Researcher: The target is nucleoid-associated protein A2V71_04020.

Target sequence: MFDKAKQLYGLQKKARAIQKELKETEVEAKAANGLVSVVFNGEQHIQEVLIDESLLKPENKRDLEKALQQCVAEAISRVQAIASEKMKAIAGDLNIPGM

Starting nanobody, numbered sequentially: QVQLVESGGGSVQAGGSLRLSCAASGRTSSIFLMAWFRQAPGKERENVAVISRNGRRTYYAESVKGRFTISRDNAKNTVYLQMNSLKPEDTAVYYCAALPREVSGRFKPESYDYWGQGTQVTVSS

Folding the sequences together gives this model.
Amino acid sequence: MFDKAKQLYGLQKKARAIQKELKETEVEAKAANGLVSVVFNGEQHIQEVLIDESLLKPENKRDLEKALQQCVAEAISRVQAIASEKMKAIAGDLNIPGM
Amino acid sequence: QVQLVESGGGSVQAGGSLRLSCAASGRTSSIFLMAWFRQAPGKERENVAVISRNGRRTYYAESVKGRFTISRDNAKNTVYLQMNSLKPEDTAVYYCAALPREVSGRFKPESYDYWGQGTQVTVSS
């Protein structure tokens, strides 16, 4: 019981360090020739949405919807890949047992 | 393929002000974040401030909050560091740095791909 408490504390400390590093990771995805972009952090929290004013007209509604979908999908995919690589690197360095 | 040139360094009395400039050239459209770092003699290079491409997100080291302001002029591809209320401990070589895309640790020097040559700032008591 006492050995498991020590293991849990160590794992919680490592998890907090990973979370901090992910919060400081930023990914930008662009679409519509750079007229639409989004920024996510490594925890998949959206940080920024940028839409060029030239797209803020009714005739651009469909193009804007497509660009946003593309940006969000791409950003999430890249964030997930980065988070996976950070977890693998840290786990290897720390020799974390049986998670 | 990005070149960074700092300017505006010099010597000032404590309490004084300086404005540093970092002119970027080359493939500047690929830059995601820009930052100022500094290195005092015998110390490791440390982050001072970070700014996003559009200037809307800024981050500061705790030791400079309220005294330093990072800004940019995208038409000139130039980033500025306005340094007010300077202290002797601000004495260092200041480096401009650029990061082309996704970053792990936006405050860590090893995350940045492009660096200027540095500009000396000396604050006398």
């Amino acid at each position: 019981m006492f050995d498991k408490a020590k293991q849990l504390y160590g794992l919680q400390k490592k998890a907090r360090a990973i979370q901090k590093e992910l919060k400081e990771t930023e990914v930008e995805a662009k679409a519509a020739n750079g007229l639409v972009s989004v920024v996510f952090n490594g925890e998949q929290h959206i940080q920024e949405v940028l839409i060029d004013e030239s797209l803020l007209k009714p005739e651009n509604k469909r193009d804007l919807e497509k660009a946003l979908q593309q940006c969000v999908a791409e950003a999430i995919s890249r964030v997930q890949a980065i988070a996976s690589e950070k977890m693998k690197a840290i786990a290897g360095d720390l020799n974390i047992p049986g998670m | 393929q990005v070149q960074l040139v700092e300017s505006g360094g010099g010597s000032v009395q404590a309490g004084g002000s300086l404005r540093l400039s970092c002119a970027a050239s080359g493939r500047t459209s690929s830059i995601f974040l820009m930052a100022w770092f500094r290195q005092a003699p015998g110390k490791e290079r440390e982050n001072v401030a970070v700014i996003s491409r559009n200037g809307r997100r800024t981050y500061y080291a705790e030791s400079v909050k309220g005294r330093f302001t990072i800004s940019r002029d995208n038409a000139k591809n130039t980033v500025y560091l306005q340094m007010n209320s300077l202290k002797p401990e601000d004495t260092a070589v200041y480096y401009c740095a650029a990061l082309p895309r996704e970053v792990s640790g936006r405050f860590k020097p090893e995350s940045y791909d492009y660096w200027g040559q540095g500009t000396q700032v000396t604050v006398s008591s």

Modeller: All structures and binding outcomes here are computed predictions, not laboratory measurements.

Researcher: The first variant gives the nanobody glycine in place of Phe32 in CDR1 and asparagine in place of Arg106 in CDR3. How does it fare?

Modeller: The start has no reliable pose, so neither old residue has known contacts. The variant scores below it and also lacks a dependable placement, leaving no structural explanation.

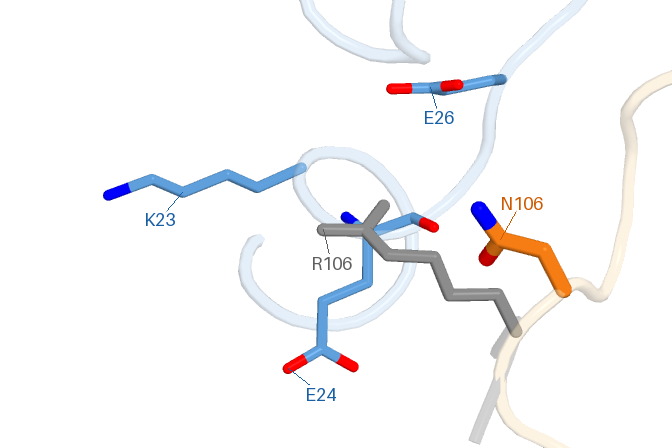
Asparagine in place of Arg106 with target Lys23, Glu24 and Glu26; the old side chain is gray, the new orange and the target's residues blue. In every panel, a dashed line is a polar contact in that particular model; the description keeps to bonds found in a majority of the models.

Researcher: And phenylalanine in place of Ser29 in CDR1, with valine in place of Asn54 in CDR2?

Modeller: Their original contacts are likewise unknown. This scores below the start, with a pose too uncertain to interpret.

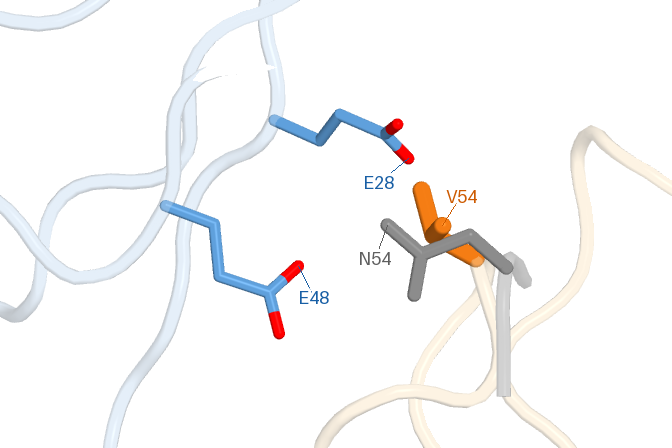
Valine in place of Asn54 with target Glu28 and Glu48, the old binder overlaid on the new pose.

Researcher: What about arginine in place of both Ile31 in CDR1 and Ser104 in CDR3?

Modeller: Neither has an established partner. The variant scores far above the start and becomes the parent sequence. Arg104 packs against target Glu26, pairs backbones with it, and forms salt bridges to Glu26 and Glu28. Arg31 finds no stable contact. A positive side chain on this acidic strand is the likely explanation, though the mutations are not tested separately.

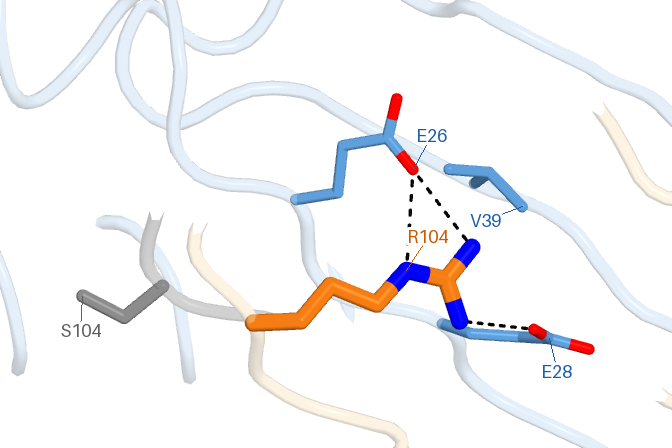
Arginine in place of Ser104 with target Glu26, Glu28 and Val39, the old binder overlaid on the new pose.

Researcher: In CDR3, what about proline in place of Glu102 and glycine in place of Phe107?

Modeller: Glu102 packs on target Glu28, hydrogen-bonds to its backbone and makes a salt bridge with Arg78. Phe107 rests on target Glu24. The pair scores below the parent sequence. Pro102 keeps only the packing, having neither charge nor a backbone NH, and Gly107 loses contact. Either loss could matter.

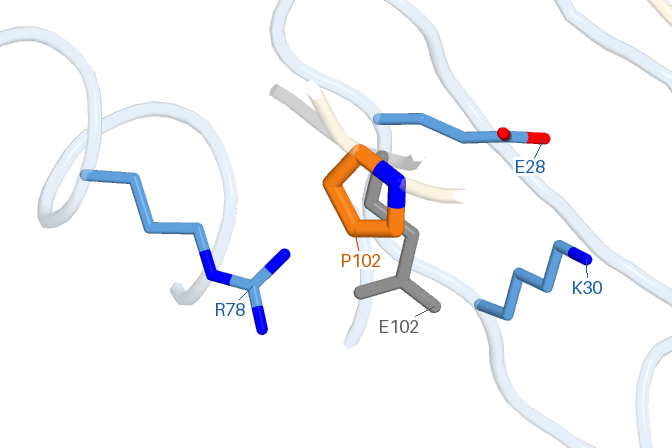
Proline in place of Glu102 with target Glu28, Lys30 and Arg78.

Researcher: Lysine in place of Arg104, and tyrosine in place of Phe107?

Modeller: These residues hold target Glu26 and Glu28, and Glu24, respectively. The result scores far below the parent sequence. Lys104 only grazes target Thr25, and Tyr107 grazes Glu24. Binder Val103 takes over the backbone bond to target Glu26, while those from binder Glu102 and Arg106 disappear. The loop seems to slip, perhaps because lysine cannot reproduce arginine's broad hydrogen-bonding group.

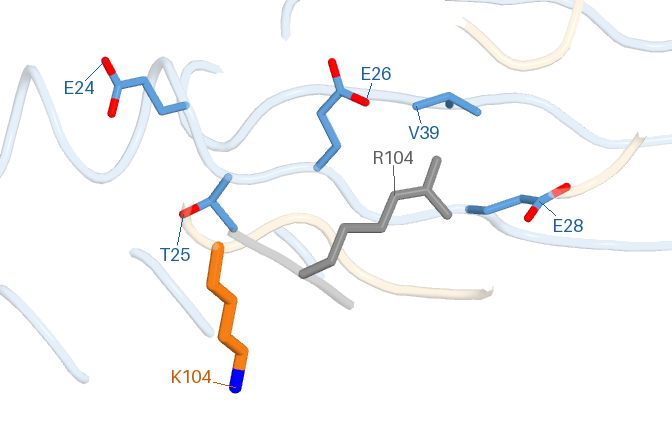
Lysine in place of Arg104 with target Glu24, Thr25, Glu26 and Glu28.

Researcher: Histidine in place of Arg104, and asparagine in place of Arg106?

Modeller: Both arginines form salt bridges with target Glu26, and Arg106 also bonds to the backbone of Glu24. This variant scores far below the parent sequence and has no reliable pose. Removing both positive charges from an acidic patch is a plausible cause.

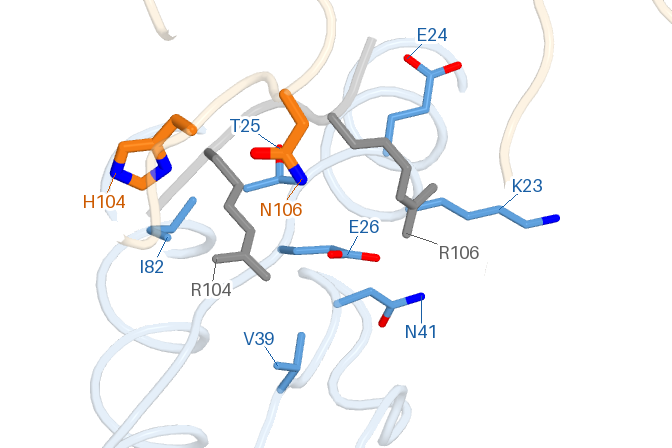
Histidine in place of Arg104 and asparagine in place of Arg106, with target Glu24, Thr25 and Glu26.

Researcher: Valine in place of Gly105, and tyrosine in place of Phe107?

Modeller: Gly105 brushes target Glu24 and Thr25, and Phe107 lies against Glu24. Scoring above the parent sequence, this variant replaces it. Val105 packs on target Glu21 and Glu24, and Tyr107 keeps the ring contact, although binder Arg53 stops packing on target Glu28. Valine probably fills space against the helix, but tyrosine may contribute.

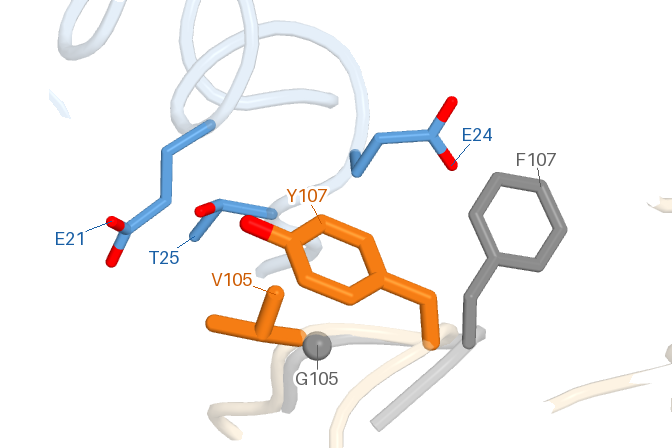
Valine in place of Gly105 and tyrosine in place of Phe107, with target Glu21, Glu24 and Thr25.

Researcher: In CDR2, what about proline in place of Arg53 and aspartate in place of Tyr59?

Modeller: Arg53 makes a salt bridge with target Glu28 and a hydrogen bond to Ser37, despite sitting near positive Lys30. Tyr59 hydrogen-bonds to target Gln47. Together the mutations score far below the parent sequence. Neither replacement holds a contact, and the added negative charge probably suits this acidic face poorly.

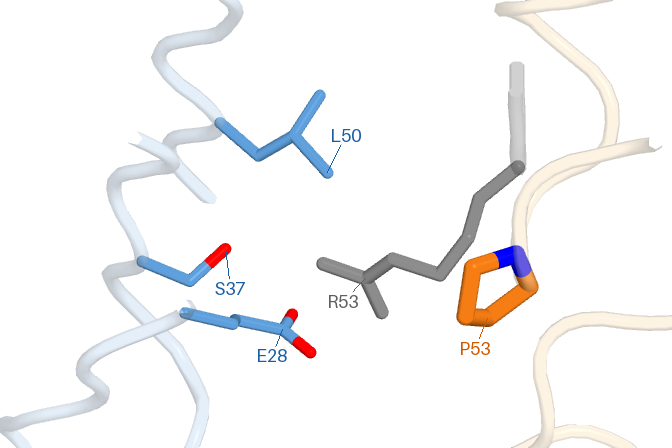
Proline in place of Arg53 with target Glu28, Ser37 and Leu50.

Researcher: Asparagine in place of Ser52 in CDR2, and valine in place of Tyr107?

Modeller: Ser52 skims target Glu48, while Tyr107 packs on Glu24. The variant scores far below the parent sequence. Yet Asn52 gains a hydrogen bond to Glu48, and Val107 still packs on Glu24. Binder Arg106 stops packing on target Glu26, but the contacts hardly explain so large a drop.

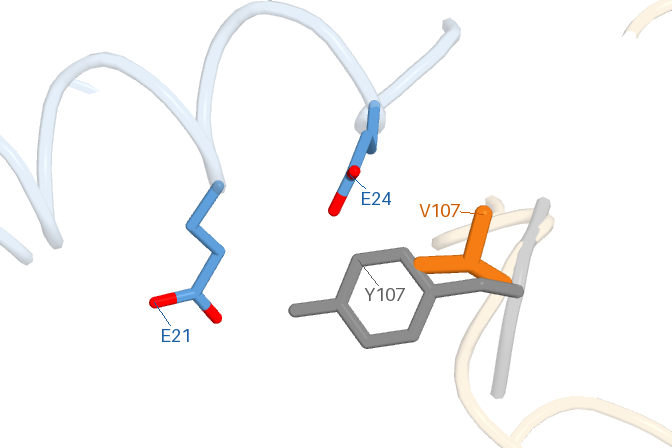
Valine in place of Tyr107 with target Glu21 and Glu24.

Researcher: Tyrosine in place of Glu102, and asparagine in place of Val105?

Modeller: Glu102 engages target Glu28 and Arg78, and Val105 covers Glu21 and Glu24. This scores far below the parent sequence, with no trustworthy pose. Bulk at 102 or polarity at 105 might unsettle the loop.

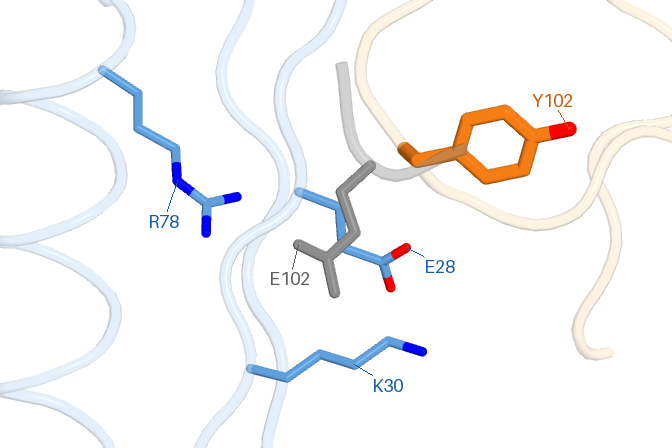
Tyrosine in place of Glu102 with target Glu28, Lys30 and Arg78.

Researcher: Proline in place of Arg104, and glycine in place of Tyr107?

Modeller: Those residues supply salt bridges to target Glu26 and Glu28 and packing on Glu24. The variant scores far below the parent sequence. Pro104 retains the backbone bond and packing with Glu26 but no salt bridges, Gly107 scarcely reaches Glu24, and binder Glu102 releases target Glu28. Backbone pairing at 104 alone appears insufficient.

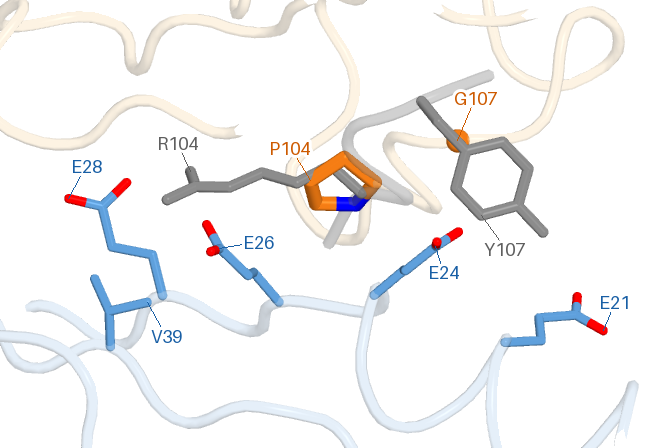
Proline in place of Arg104 and glycine in place of Tyr107, with target Glu24, Glu26 and Glu28.

Researcher: Tyrosine in place of Ser52, and leucine in place of Asn54?

Modeller: Ser52 lightly touches target Glu48, and Asn54 hydrogen-bonds to it. The pair scores far below the parent sequence. Tyr52 bonds to target Glu26 instead, and Leu54 packs on Leu50. Meanwhile binder Arg106 loses its hold on target Glu24, suggesting that the bulkier CDR2 disturbs CDR3.

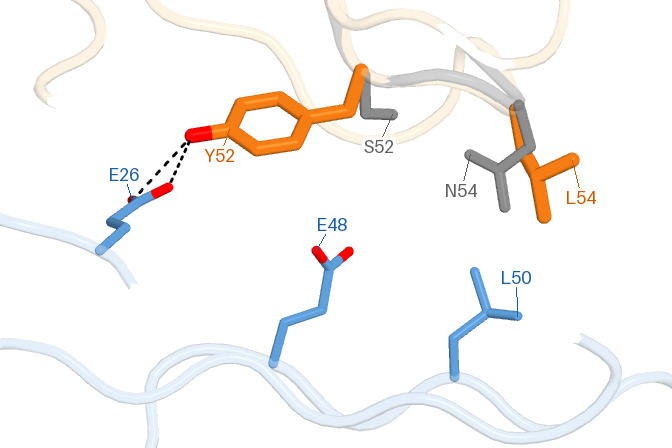
Leucine in place of Asn54 and tyrosine in place of Ser52 with target Glu26, Glu48 and Leu50, the old binder overlaid on the new pose.

Researcher: Serine in place of Arg104, and proline in place of Val105?

Modeller: Arg104 bridges target Glu26 and Glu28, and Val105 sits on Glu21 and Glu24. This one scores below the parent sequence. Ser104 keeps only the backbone bond to Glu26, and Pro105 just brushes the target. The lost salt bridges and packing probably outweigh small gains elsewhere.

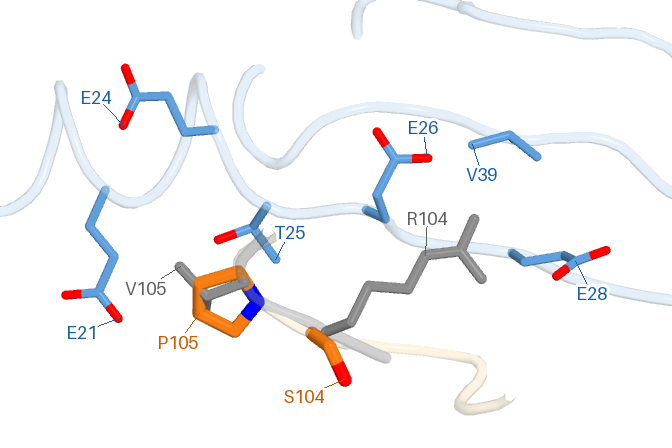
Serine in place of Arg104 and proline in place of Val105, with target Glu21, Glu24, Glu26 and Glu28.

Researcher: And serine in place of Arg104 with glycine in place of Val105?

Modeller: The same contacts are at stake. The variant scores far below the parent sequence. Both new residues make only glancing contact, and even the backbone bond to target Glu26 goes. Since only position 105 differs from the previous variant, glycine's flexibility may let the loop drift where proline restrains it.

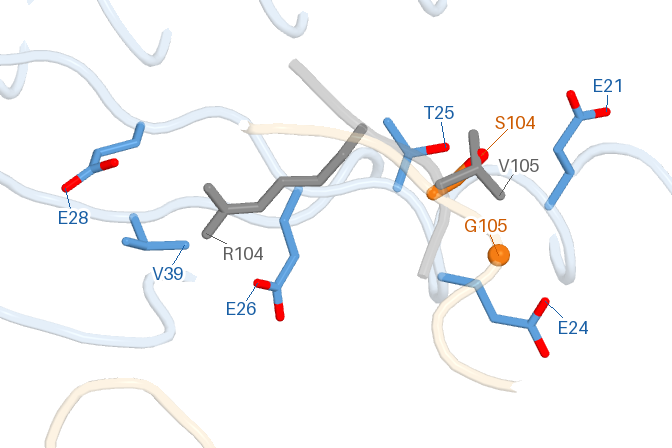
Serine in place of Arg104 and glycine in place of Val105, with target Glu21, Glu24, Glu26 and Glu28.

Researcher: Within CDR3, serine in place of Leu99 and histidine in place of Tyr107?

Modeller: Leu99 has no consistent target contact, and Tyr107 packs on target Glu24. The variant scores far above the parent sequence and takes over that role. His107 keeps the packing and adds a hydrogen bond to Glu24. Binder Arg53 and Asn54 gain backbone hydrogen bonds to target Glu48, while binder Arg57 loses its salt bridges. A compact polar ring plausibly suits Glu24, though Ser99, still out of contact, could help by reshaping the loop.

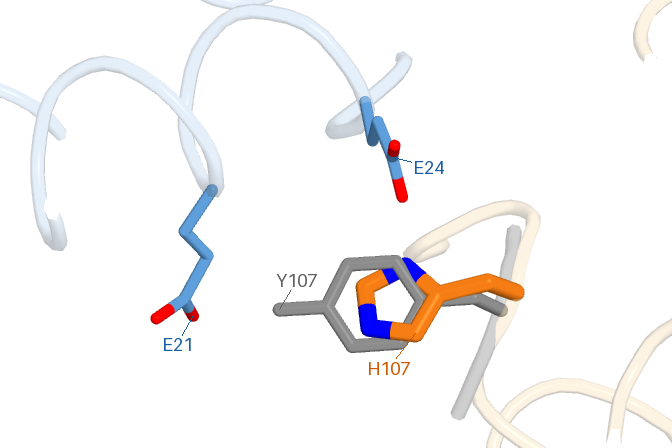
Histidine in place of Tyr107 with target Glu21 and Glu24.

Researcher: Glutamate in place of Leu33 in CDR1, and methionine in place of Tyr59?

Modeller: Leu33 grazes target Glu26, and Tyr59 hydrogen-bonds to Gln47. This scores below the parent sequence. Glu33 brings a negative charge near Glu26, Met59 shifts onto target Glu24, and CDR2 loses its backbone bonds to target Glu48. Charge repulsion may be part of the cause.

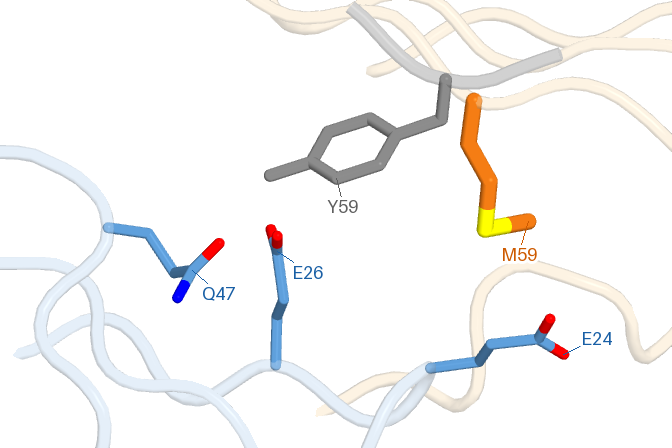
Methionine in place of Tyr59 with target Glu24, Glu26 and Gln47.

Researcher: Histidine in place of Ser52, and arginine in place of Gly55?

Modeller: Ser52 now packs on and hydrogen-bonds to target Glu48, which Gly55 brushes. The variant scores below the parent sequence. His52 moves to target Glu26, Arg55 finds no steady partner, and binder His107 loses its hydrogen bond to target Glu24. Larger residues seem to fit this turn poorly, even when positive.

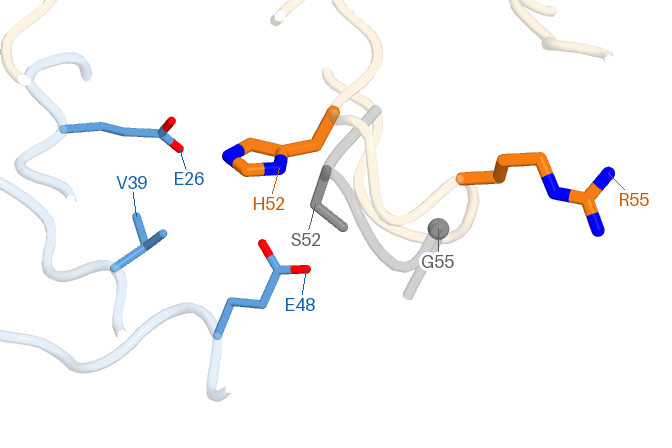
Histidine in place of Ser52 and arginine in place of Gly55, with target Glu26, Val39 and Glu48.

Researcher: Glutamine in place of Tyr59, and asparagine in place of Glu102?

Modeller: Tyr59 bonds to target Gln47, while Glu102 pairs backbones with Glu28 and makes a salt bridge with Arg78. The variant scores about level with the parent sequence, which stays. Gln59 hydrogen-bonds to target Glu24. Asn102 keeps the backbone pairing and trades the salt bridge for a hydrogen bond to target Lys30. These polar alternatives apparently compensate.

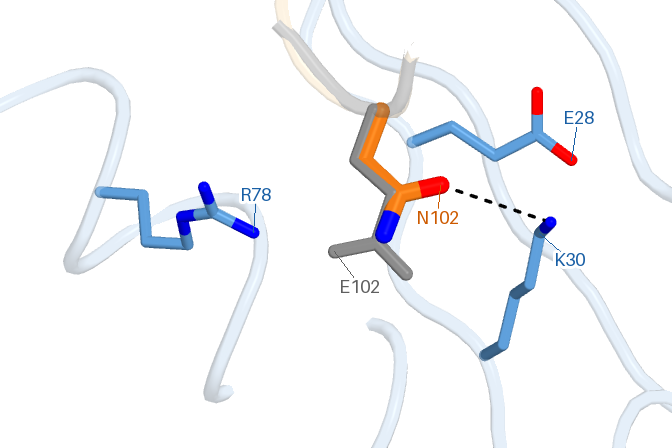
Asparagine in place of Glu102 with target Glu28, Lys30 and Arg78.

Researcher: Which design is best overall?

Modeller: The one carrying Arg31, Ser99, Arg104, Val105 and His107. It scores far above the start and has a confidently predicted interface.

Final sequence: QVQLVESGGGSVQAGGSLRLSCAASGRTSSRFLMAWFRQAPGKERENVAVISRNGRRTYYAESVKGRFTISRDNAKNTVYLQMNSLKPEDTAVYYCAASPREVRVRHKPESYDYWGQGTQVTVSS

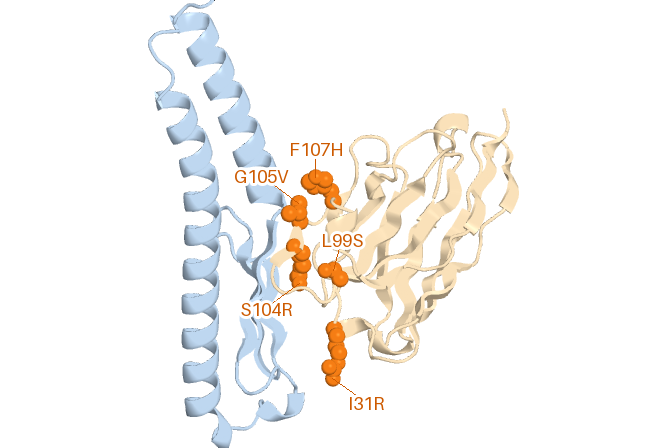
The whole final complex, with the target pale blue, the binder pale orange and side chains that differ from the start as orange spheres.

Researcher: What does this target want from a binder?

Modeller: The predictions favor a positively charged CDR3 paired with the target's backbone at Glu24, Glu26 and Glu28, through binder positions 106, 104 and 102. Arginines at 104 and 106 supply salt bridges to Glu26, and Arg104 also reaches Glu28. Position 102 accepts glutamate or, alongside Gln59, asparagine. Valine at 105 and histidine at 107 suit target Glu24, while binder Val103 packs on target Ile82 and binder Lys108 pairs with target Glu21.

In CDR2, they favor small polar residues at 52 and 54 against target Glu48, arginine at 53 for Glu28, and hydrogen-bonding residues at 57 and 59, which meet Gln47 in the final design.

Because mutations come in pairs, individual effects remain inferences. Still, the predictions argue against replacing Arg104, even with lysine, against glycine at 105 or 107, against enlarging Ser52, and against adding acidic side chains near the target's glutamates.